# Residue replacements in a nanobody against aminoglycoside phosphotransferase

The target is an aminoglycoside phosphotransferase from Pseudomonadota, possibly a single domain of it.

Target sequence: MAEWPRGWWPIENLDHRRAFREELEAEVGAGHLLKGMALDAIARRDGSDDYLFAAEDGRVAEVRLTFGNHPERPPWPEAVLYESLEAWRRSRRGDMQN

Its site includes a helix bearing H16, A19, F20, E22 and E23, an acidic loop from D46 to D49, and a loop region running from L65 through F67 to E72 and W76.

The binder is a nanobody with this starting sequence: QVQLVESGGGLVQAGGSLRLSCGASGTTFSFRYAGWYRQASGKQRELVASIFSSGNILYADSVKGRFTISRDNAKNTVYLQMNSLKPEDTAVYYCKASSRRLGGPYSYWGQGTQVTVSS

Predicted starting complex, target first:
Amino acid sequence: MAEWPRGWWPIENLDHRRAFREELEAEVGAGHLLKGMALDAIARRDGSDDYLFAAEDGRVAEVRLTFGNHPERPPWPEAVLYESLEAWRRSRRGDMQN
Amino acid sequence: QVQLVESGGGLVQAGGSLRLSCGASGTTFSFRYAGWYRQASGKQRELVASIFSSGNILYADSVKGRFTISRDNAKNTVYLQMNSLKPEDTAVYYCKASSRRLGGPYSYWGQGTQVTVSS
């Protein structure tokens, strides 16, 4: 119930997850830190273009999508890679207290 | 400065229809992503429908078959046609759109428009 920080909403619909994953894949160009990673959309932040993506190895990426549907020039899509979902949750500790 | 303006909300009886519109004001604005979200009292905001620049369209399961999102790029306007409305559709509906500005991509939200469906 209180697993998600304030303002974050899980993406449970598989078609929705696929659509955001495909958008991320379209935006990630050569040299991007996420290039080559198989990621799936698991959550979105209300009020922004921020999305959380998960890899099978346990890492997660917080990404600000551009919705351009084409490879982006650095630094876009802006992304922060975390070693785990728990590491990401720790970075959001202030948001979880509400 | 770009602002999104929703219109078309109101009070309607169950089974009725409404058409919401969302347009940009200010300078020239070209939607990349556009979507409709709704927030019922006491609940989190949920995605209702969205249309990607790729042409992909998503709907929430609860509205699939009843609601249709569309866009008119020449008018920089996105629409939500809501048919067969139910009391459960009562919410504030927000338009969201993303676009590119100097300094990178940005998303915008409208102020919301109330939709109330009476039984």
């Amino acid at each position: 119930m209180a697993e998600w920080p304030r303002g974050w909403w899980p993406i449970e619909n598989l078609d929705h997850r696929r659509a955001f994953r495909e958008e991320l894949e379209a935006e990630v160009g050569a040299g991007h830190l996420l290039k080559g990673m198989a990621l799936d959309a698991i959550a979105r932040r209300d009020g922004s273009d921020d999305y959380l993506f998960a890899a099978e190895d346990g890492r997660v990426a917080e990404v600000r999508l551009t919705f351009g549907n084409h490879p982006e020039r650095p630094p876009w899509p802006e992304a922060v890679l975390y070693e785990s979902l728990e590491a990401w949750r720790r970075s959001r500790r202030g948001d979880m207290q509400n | 400065q770009v602002q999104l303006v929703e219109s078309g909300g109101g009070l309607v009886q169950a089974g009725g229809s409404l058409r919401l519109s969302c347009g940009a004001s200010g300078t020239t604005f070209s939607f990349r992503y556009a979507g409709w979200y709704r927030q019922a009292s006491g609940k989190q905001r949920e995605l209702v429908a969205s249309i990607f620049s790729s042409g992909n369209i998503l709907y929430a399961d609860s509205v699939k078959g009843r609601f249709t999102i569309s866009r008119d790029n020449a008018k920089n306007t996105v629409y939500l046609q809501m048919n067969s409305l139910k009391p459960e559709d009562t919410a504030v509906y927000y338009c969201k759109a993303s676009s590119r500005r100097l300094g990178g991509p940005y998303s915008y939200w409208g102020q919301g428009t109330q939709v109330t469906v009476s039984s």

Numbering is sequential along each chain and follows no antibody scheme. Below, residues belong to the binder unless marked as the target's. All complexes are modeled, and every binding outcome is a prediction drawn from them. Each trial modifies the working design, meaning the best so far.

## Trial 1: S54->P and S98->K

S54 in CDR2 grazes target N69, and S98 in CDR3 grazes target T66 and F67. What do proline and lysine do here?

Result: The pair is predicted to be harmful and is dropped. No reliable pose emerges. Lysine may crowd the target loop, or proline may distort CDR2.

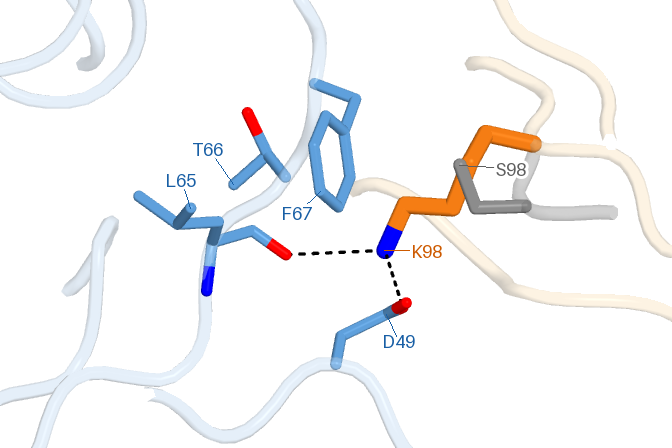
S98->K is shown with the old side chain gray, the new one orange, and target D49, L65, T66 and F67 blue. Dashes in these pictures mark polar contacts in a single prediction; the text counts only contacts that most of the models share.

## Trial 2: N56->Y and P105->W

N56 in CDR2 lightly contacts target E22, while P105 in CDR3 rests against target T66 and W76. How do two aromatic replacements fare?

Result: Predicted affinity falls, and neither is kept. The pose is uncertain; losing proline's compact, rigid ring is one possible cause.

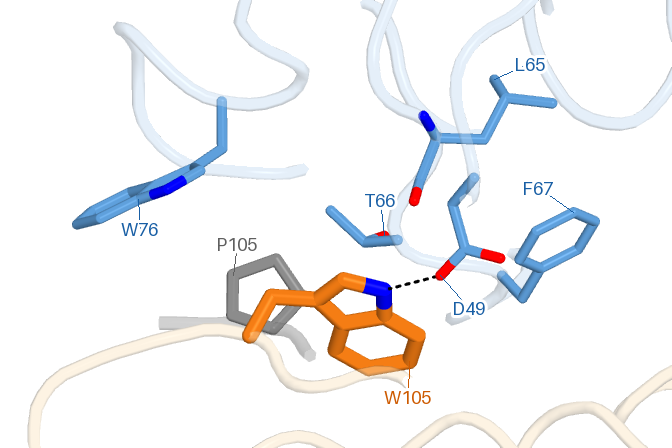
P105->W appears beside target T66, F67 and W76.

## Trial 3: S54->G and G104->K

S54 grazes target N69, and G104 in CDR3 just reaches target W76. What follows from removing one side chain and adding another?

Result: The variant ranks higher and becomes the working design. K104 lies against target W76, G54 still grazes target N69, and S98 gains a hydrogen bond to target D49. Lysine's long chain suits an aromatic surface, though its contribution is not isolated.

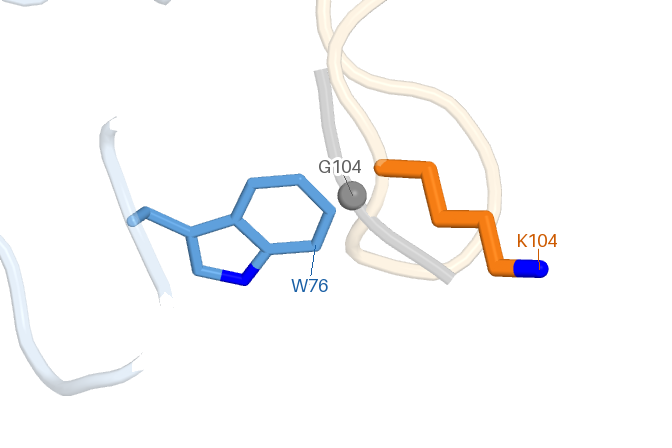
G104->K is drawn with target W76.

## Trial 4: R32->K and S53->R

R32 in CDR1 hydrogen-bonds to the target T66 backbone and leans on target F67 and G68. S53 in CDR2 bonds to the target F67 backbone. How do lysine and arginine compare?

Result: Predicted affinity is about unchanged, so the working design stays. K32 only brushes target F67 and G68, while R53 trades its hydrogen bond for packing against target G68 and N69. Gains and losses may cancel.

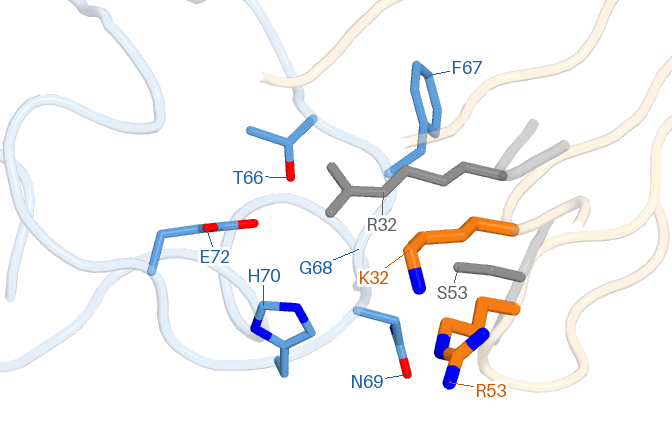
R32->K and S53->R appear along target T66 to H70.

## Trial 5: S98->W

S98 now hydrogen-bonds to target D49. What happens with tryptophan in its place?

Result: The replacement is computed to be unfavorable and is discarded. W98 covers target T66, F67 and G68, but serine's bond is gone. R32 loses its hold on target T66 and F67, and framework R45 its salt bridge to target D46. The ring apparently displaces useful contacts.

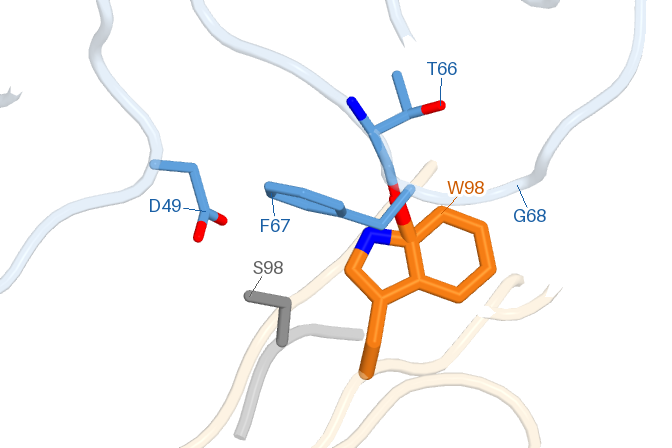
S98->W is shown with target D49, T66, F67 and G68.

## Trial 6: L58->H and K96->H

L58 in CDR2 nestles against target H16, A19 and F20. K96 in CDR3 bonds to the target S48 backbone and forms a salt bridge with target D49. What does histidine do at both positions?

Result: The variant ranks lower and is set aside, without a dependable pose. Histidine is more polar than leucine and usually uncharged, so it may fill neither role.

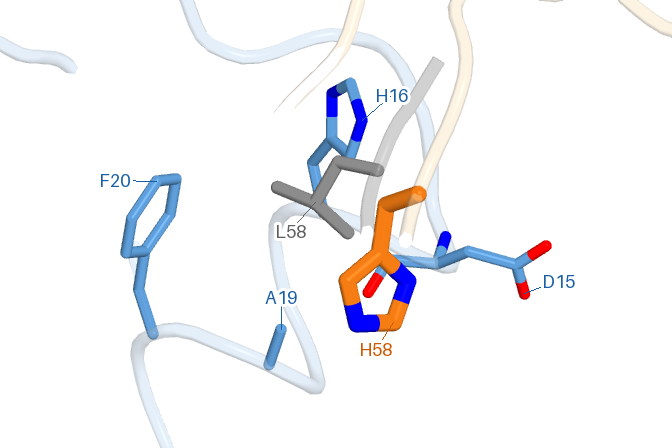
L58->H faces target H16, A19 and F20.

## Trial 7: F52->Q and L58->F

F52 in CDR2 sits among target A19, F20, E23 and F67, while L58 meets target H16, A19 and F20. What if the first turns polar and the second aromatic?

Result: Predicted affinity falls steeply, and both are dropped. With no trustworthy pose, lost hydrophobic packing at 52 and crowding at 58 are both plausible.

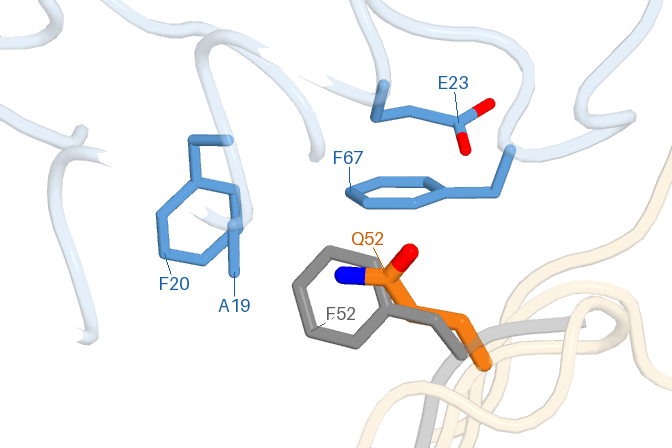
F52->Q is laid onto the earlier pose beside target A19, F20, E23 and F67.

## Trial 8: Y33->E

Y33 in CDR1 rests on target F67. How does an acidic side chain fare there?

Result: The replacement is predicted to be helpful and is carried forward. E33 still meets target F67, but lies near target D49, whose like charge should repel it. The contacts do not explain the gain.

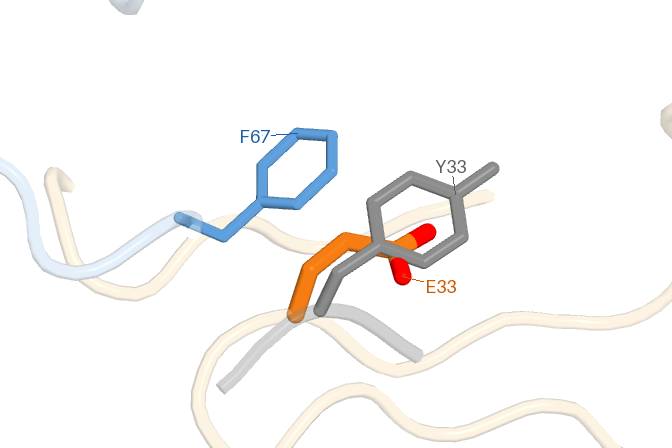
Y33->E appears next to target F67.

## Trial 9: R32->Q and S98->W

R32 now hydrogen-bonds to target T66, lies against target F67 and G68, and forms a salt bridge with target E72. S98 skims target D49 and F67. What do glutamine and tryptophan bring?

Result: The pair ranks far lower and is rejected, with its pose unresolved. Tryptophan is already unfavorable alone in trial 5, and removing arginine's interactions may add to the cost.

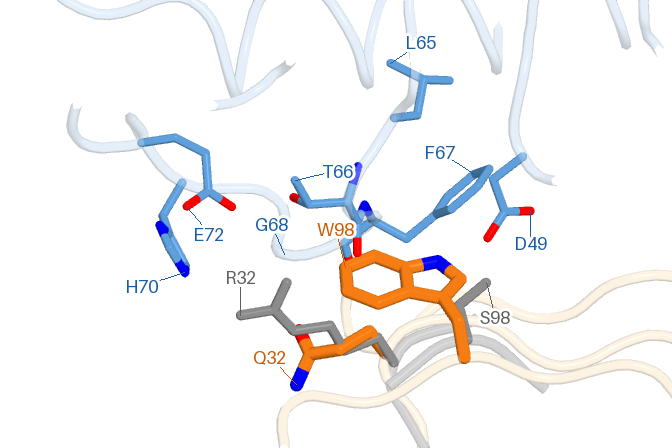
R32->Q and S98->W are overlaid on the earlier pose near target D49, T66, F67 and E72.

## Trial 10: S98->V

S98 has only slight contact with target D49 and F67. What is the effect of valine?

Result: It is computed to be strongly unfavorable, gives no reliable pose and is not kept. Every replacement tried here is larger than serine and lacks its hydroxyl, suggesting a tight, polar space.

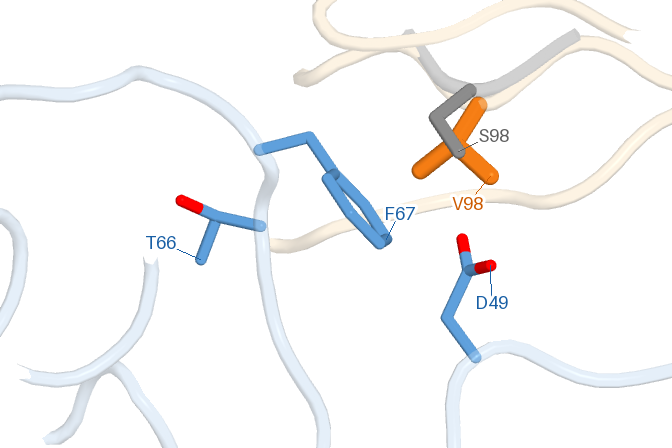
S98->V is placed on the earlier pose with target D49, T66 and F67.

## Trial 11: G54->S and Y59->F

G54 grazes target N69, and Y59 in CDR2 hydrogen-bonds through its backbone to target H16. What happens when serine returns and tyrosine loses its hydroxyl?

Result: The pair is predicted to be harmless but is not adopted. F59 keeps the backbone bond, which needs no hydroxyl. S54 settles against target N69, perhaps offsetting N56's lost contacts with target A19 and E22.

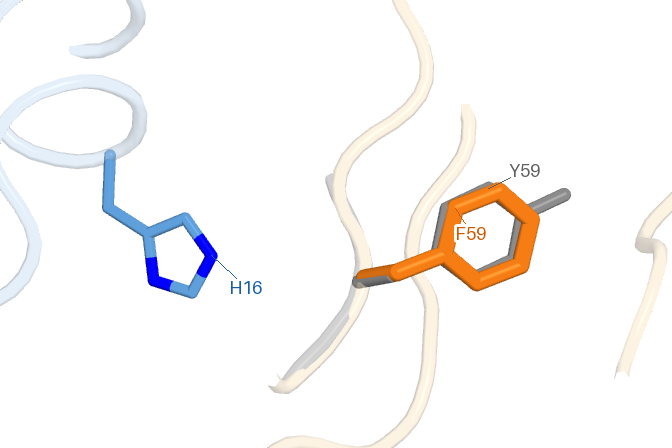
Y59->F is drawn beside target H16.

## Trial 12: Y59->K and Y106->F

Y59 makes its backbone bond to target H16, and Y106 in CDR3 brushes target D49. How does replacing both tyrosines turn out?

Result: Predicted affinity falls, so both tyrosines stay. K59 retains the bond, F106 has no lasting target contact, and S107 gains a hydrogen bond to target D49. These changes leave the decline unexplained.

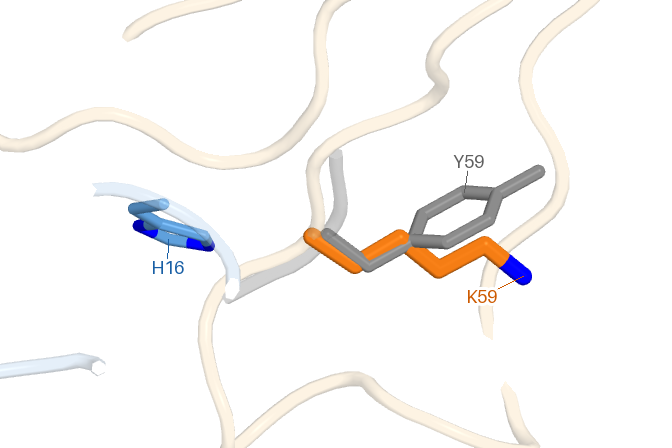
Y59->K is shown near target H16.

## Trial 13: S107->R

S107 in CDR3 skims target G47, S48 and D49. How does arginine fare beside this acidic loop?

Result: It is predicted to be very harmful and is discarded. R107 meets target S48 but approaches the positive target R64. R45 loses its salt bridge to target D46, and L58 its packing against target A19. Repulsion and bulk may shift the whole binder.

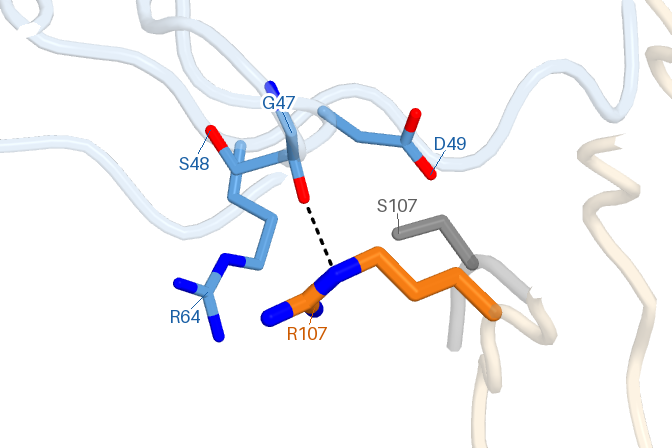
S107->R appears with target G47, S48, D49 and R64.

## Trial 14: R32->Y

R32 engages target T66, F67, G68 and E72. What does tyrosine make of these partners?

Result: The variant ranks far lower, lacks a dependable pose and is dropped. Tyrosine probably cannot match the flexible, positive side chain that both arginine and lysine offer this loop.

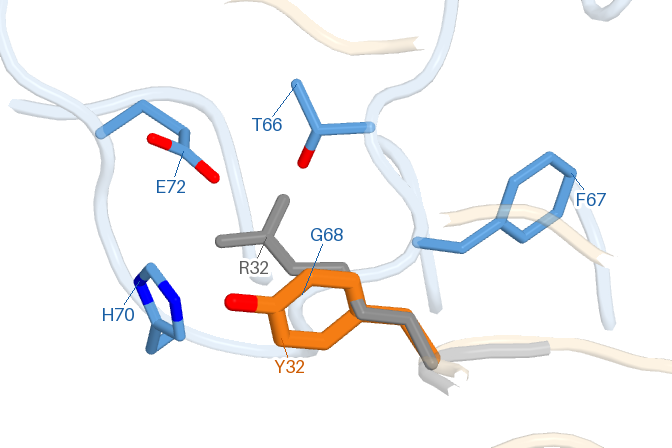
R32->Y is drawn among target T66, F67, G68 and E72.

## Trial 15: L58->W and S107->D

L58 lies against target H16, A19 and F20, and S107 borders target G47 to D49. What follows from tryptophan and aspartate?

Result: Predicted affinity falls sharply, and neither is retained. The pose is uncertain. Tryptophan may be too large for the helical patch, or aspartate may repel target D49.

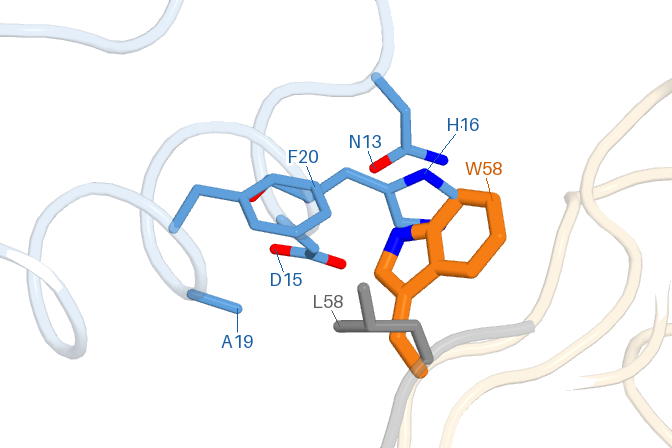
L58->W is superimposed on the earlier pose by target H16, A19 and F20.

## Trial 16: S53->K and G54->S

S53 hydrogen-bonds to the target F67 backbone, and G54 grazes target N69. How do lysine and serine perform together?

Result: The pair is computed to be favorable and enters the working design. K53 rests on target G68 without serine's bond, and S54 grazes target N69. R32 loses a hydrogen bond to target T66 and its salt bridge to target E72, while N56 stops packing against target A19. Lysine's packing may help, but the contacts do not clearly account for the gain.

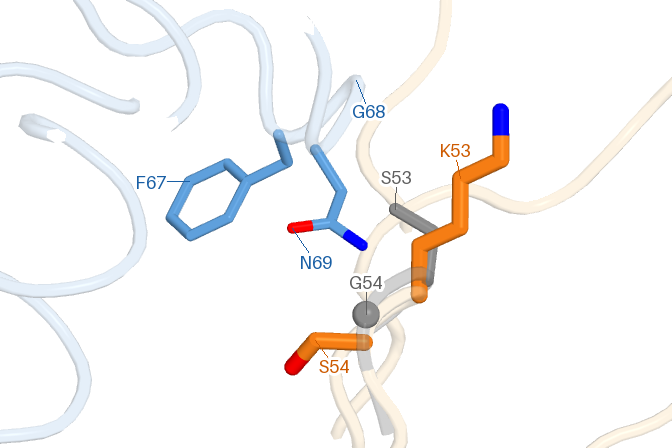
S53->K and G54->S appear beside target F67, G68 and N69.

## Trial 17: S30->R and L102->R

Neither S30 in CDR1 nor L102 in CDR3 consistently touches the target. What do arginines do here?

Result: The variant ranks about the same and is not adopted. Neither arginine finds a steady partner, which probably explains the indifference.

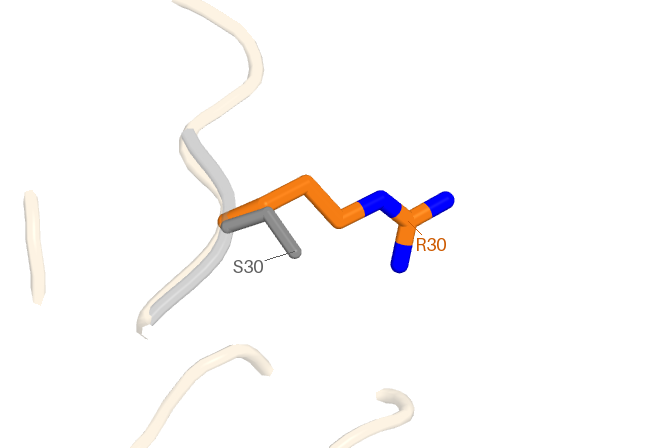
S30->R is shown with no target residue close enough to draw.

## Trial 18: F52->L and N56->T

F52 contacts target A19, F20 and F67, and N56 hydrogen-bonds to target E22. What comes of shortening both?

Result: Predicted affinity holds roughly level, and the working design stays. L52 packs against only target F67, while T56 loses the bond and grazes target A19. Hydrophobic contact with target F67 may be enough here.

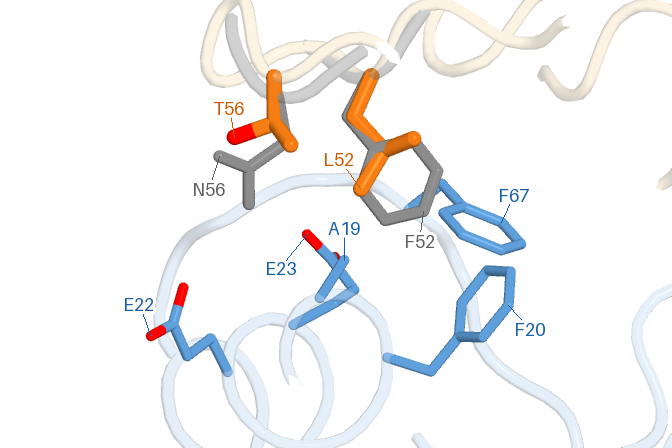
F52->L and N56->T are drawn with target A19, F20, E22 and F67.

## The final design

The best design carries Y33->E, S53->K and G104->K, with position 54 back to serine. It ranks far higher than the start, and its interface is predicted with confidence.

Final sequence: QVQLVESGGGLVQAGGSLRLSCGASGTTFSFREAGWYRQASGKQRELVASIFKSGNILYADSVKGRFTISRDNAKNTVYLQMNSLKPEDTAVYYCKASSRRLGKPYSYWGQGTQVTVSS

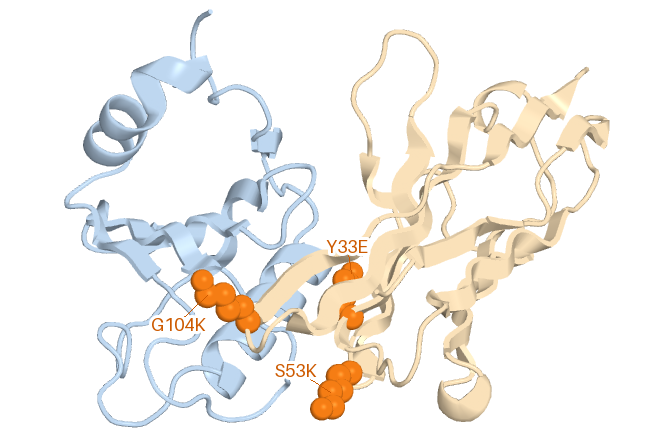
The final complex shows the target pale blue, the binder pale orange, and side chains differing from the start as orange spheres.

## What this target wants

Against the target helix, the predictions favor hydrophobic side chains: leucine at 58, and phenylalanine or perhaps leucine at 52. Around target F67, they favor a flexible positive residue at 32, glutamate at 33 and serine at 98. Lysines at 53 and 104 appear to suit target G68 and W76, though each arrives alongside another replacement. P105 also packs against target W76.

At the acidic target loop, the modeled interface retains salt bridges from R45 and K96 and a hydrogen bond from W109, none tested alone.

The predictions argue against tyrosine at 32, larger residues at 98 and arginine at 107. Paired trials also cast doubt on aromatic rings at 58, 96 and 105. As positions 98 and 107 suggest, a residue with little target contact may still have no room to grow.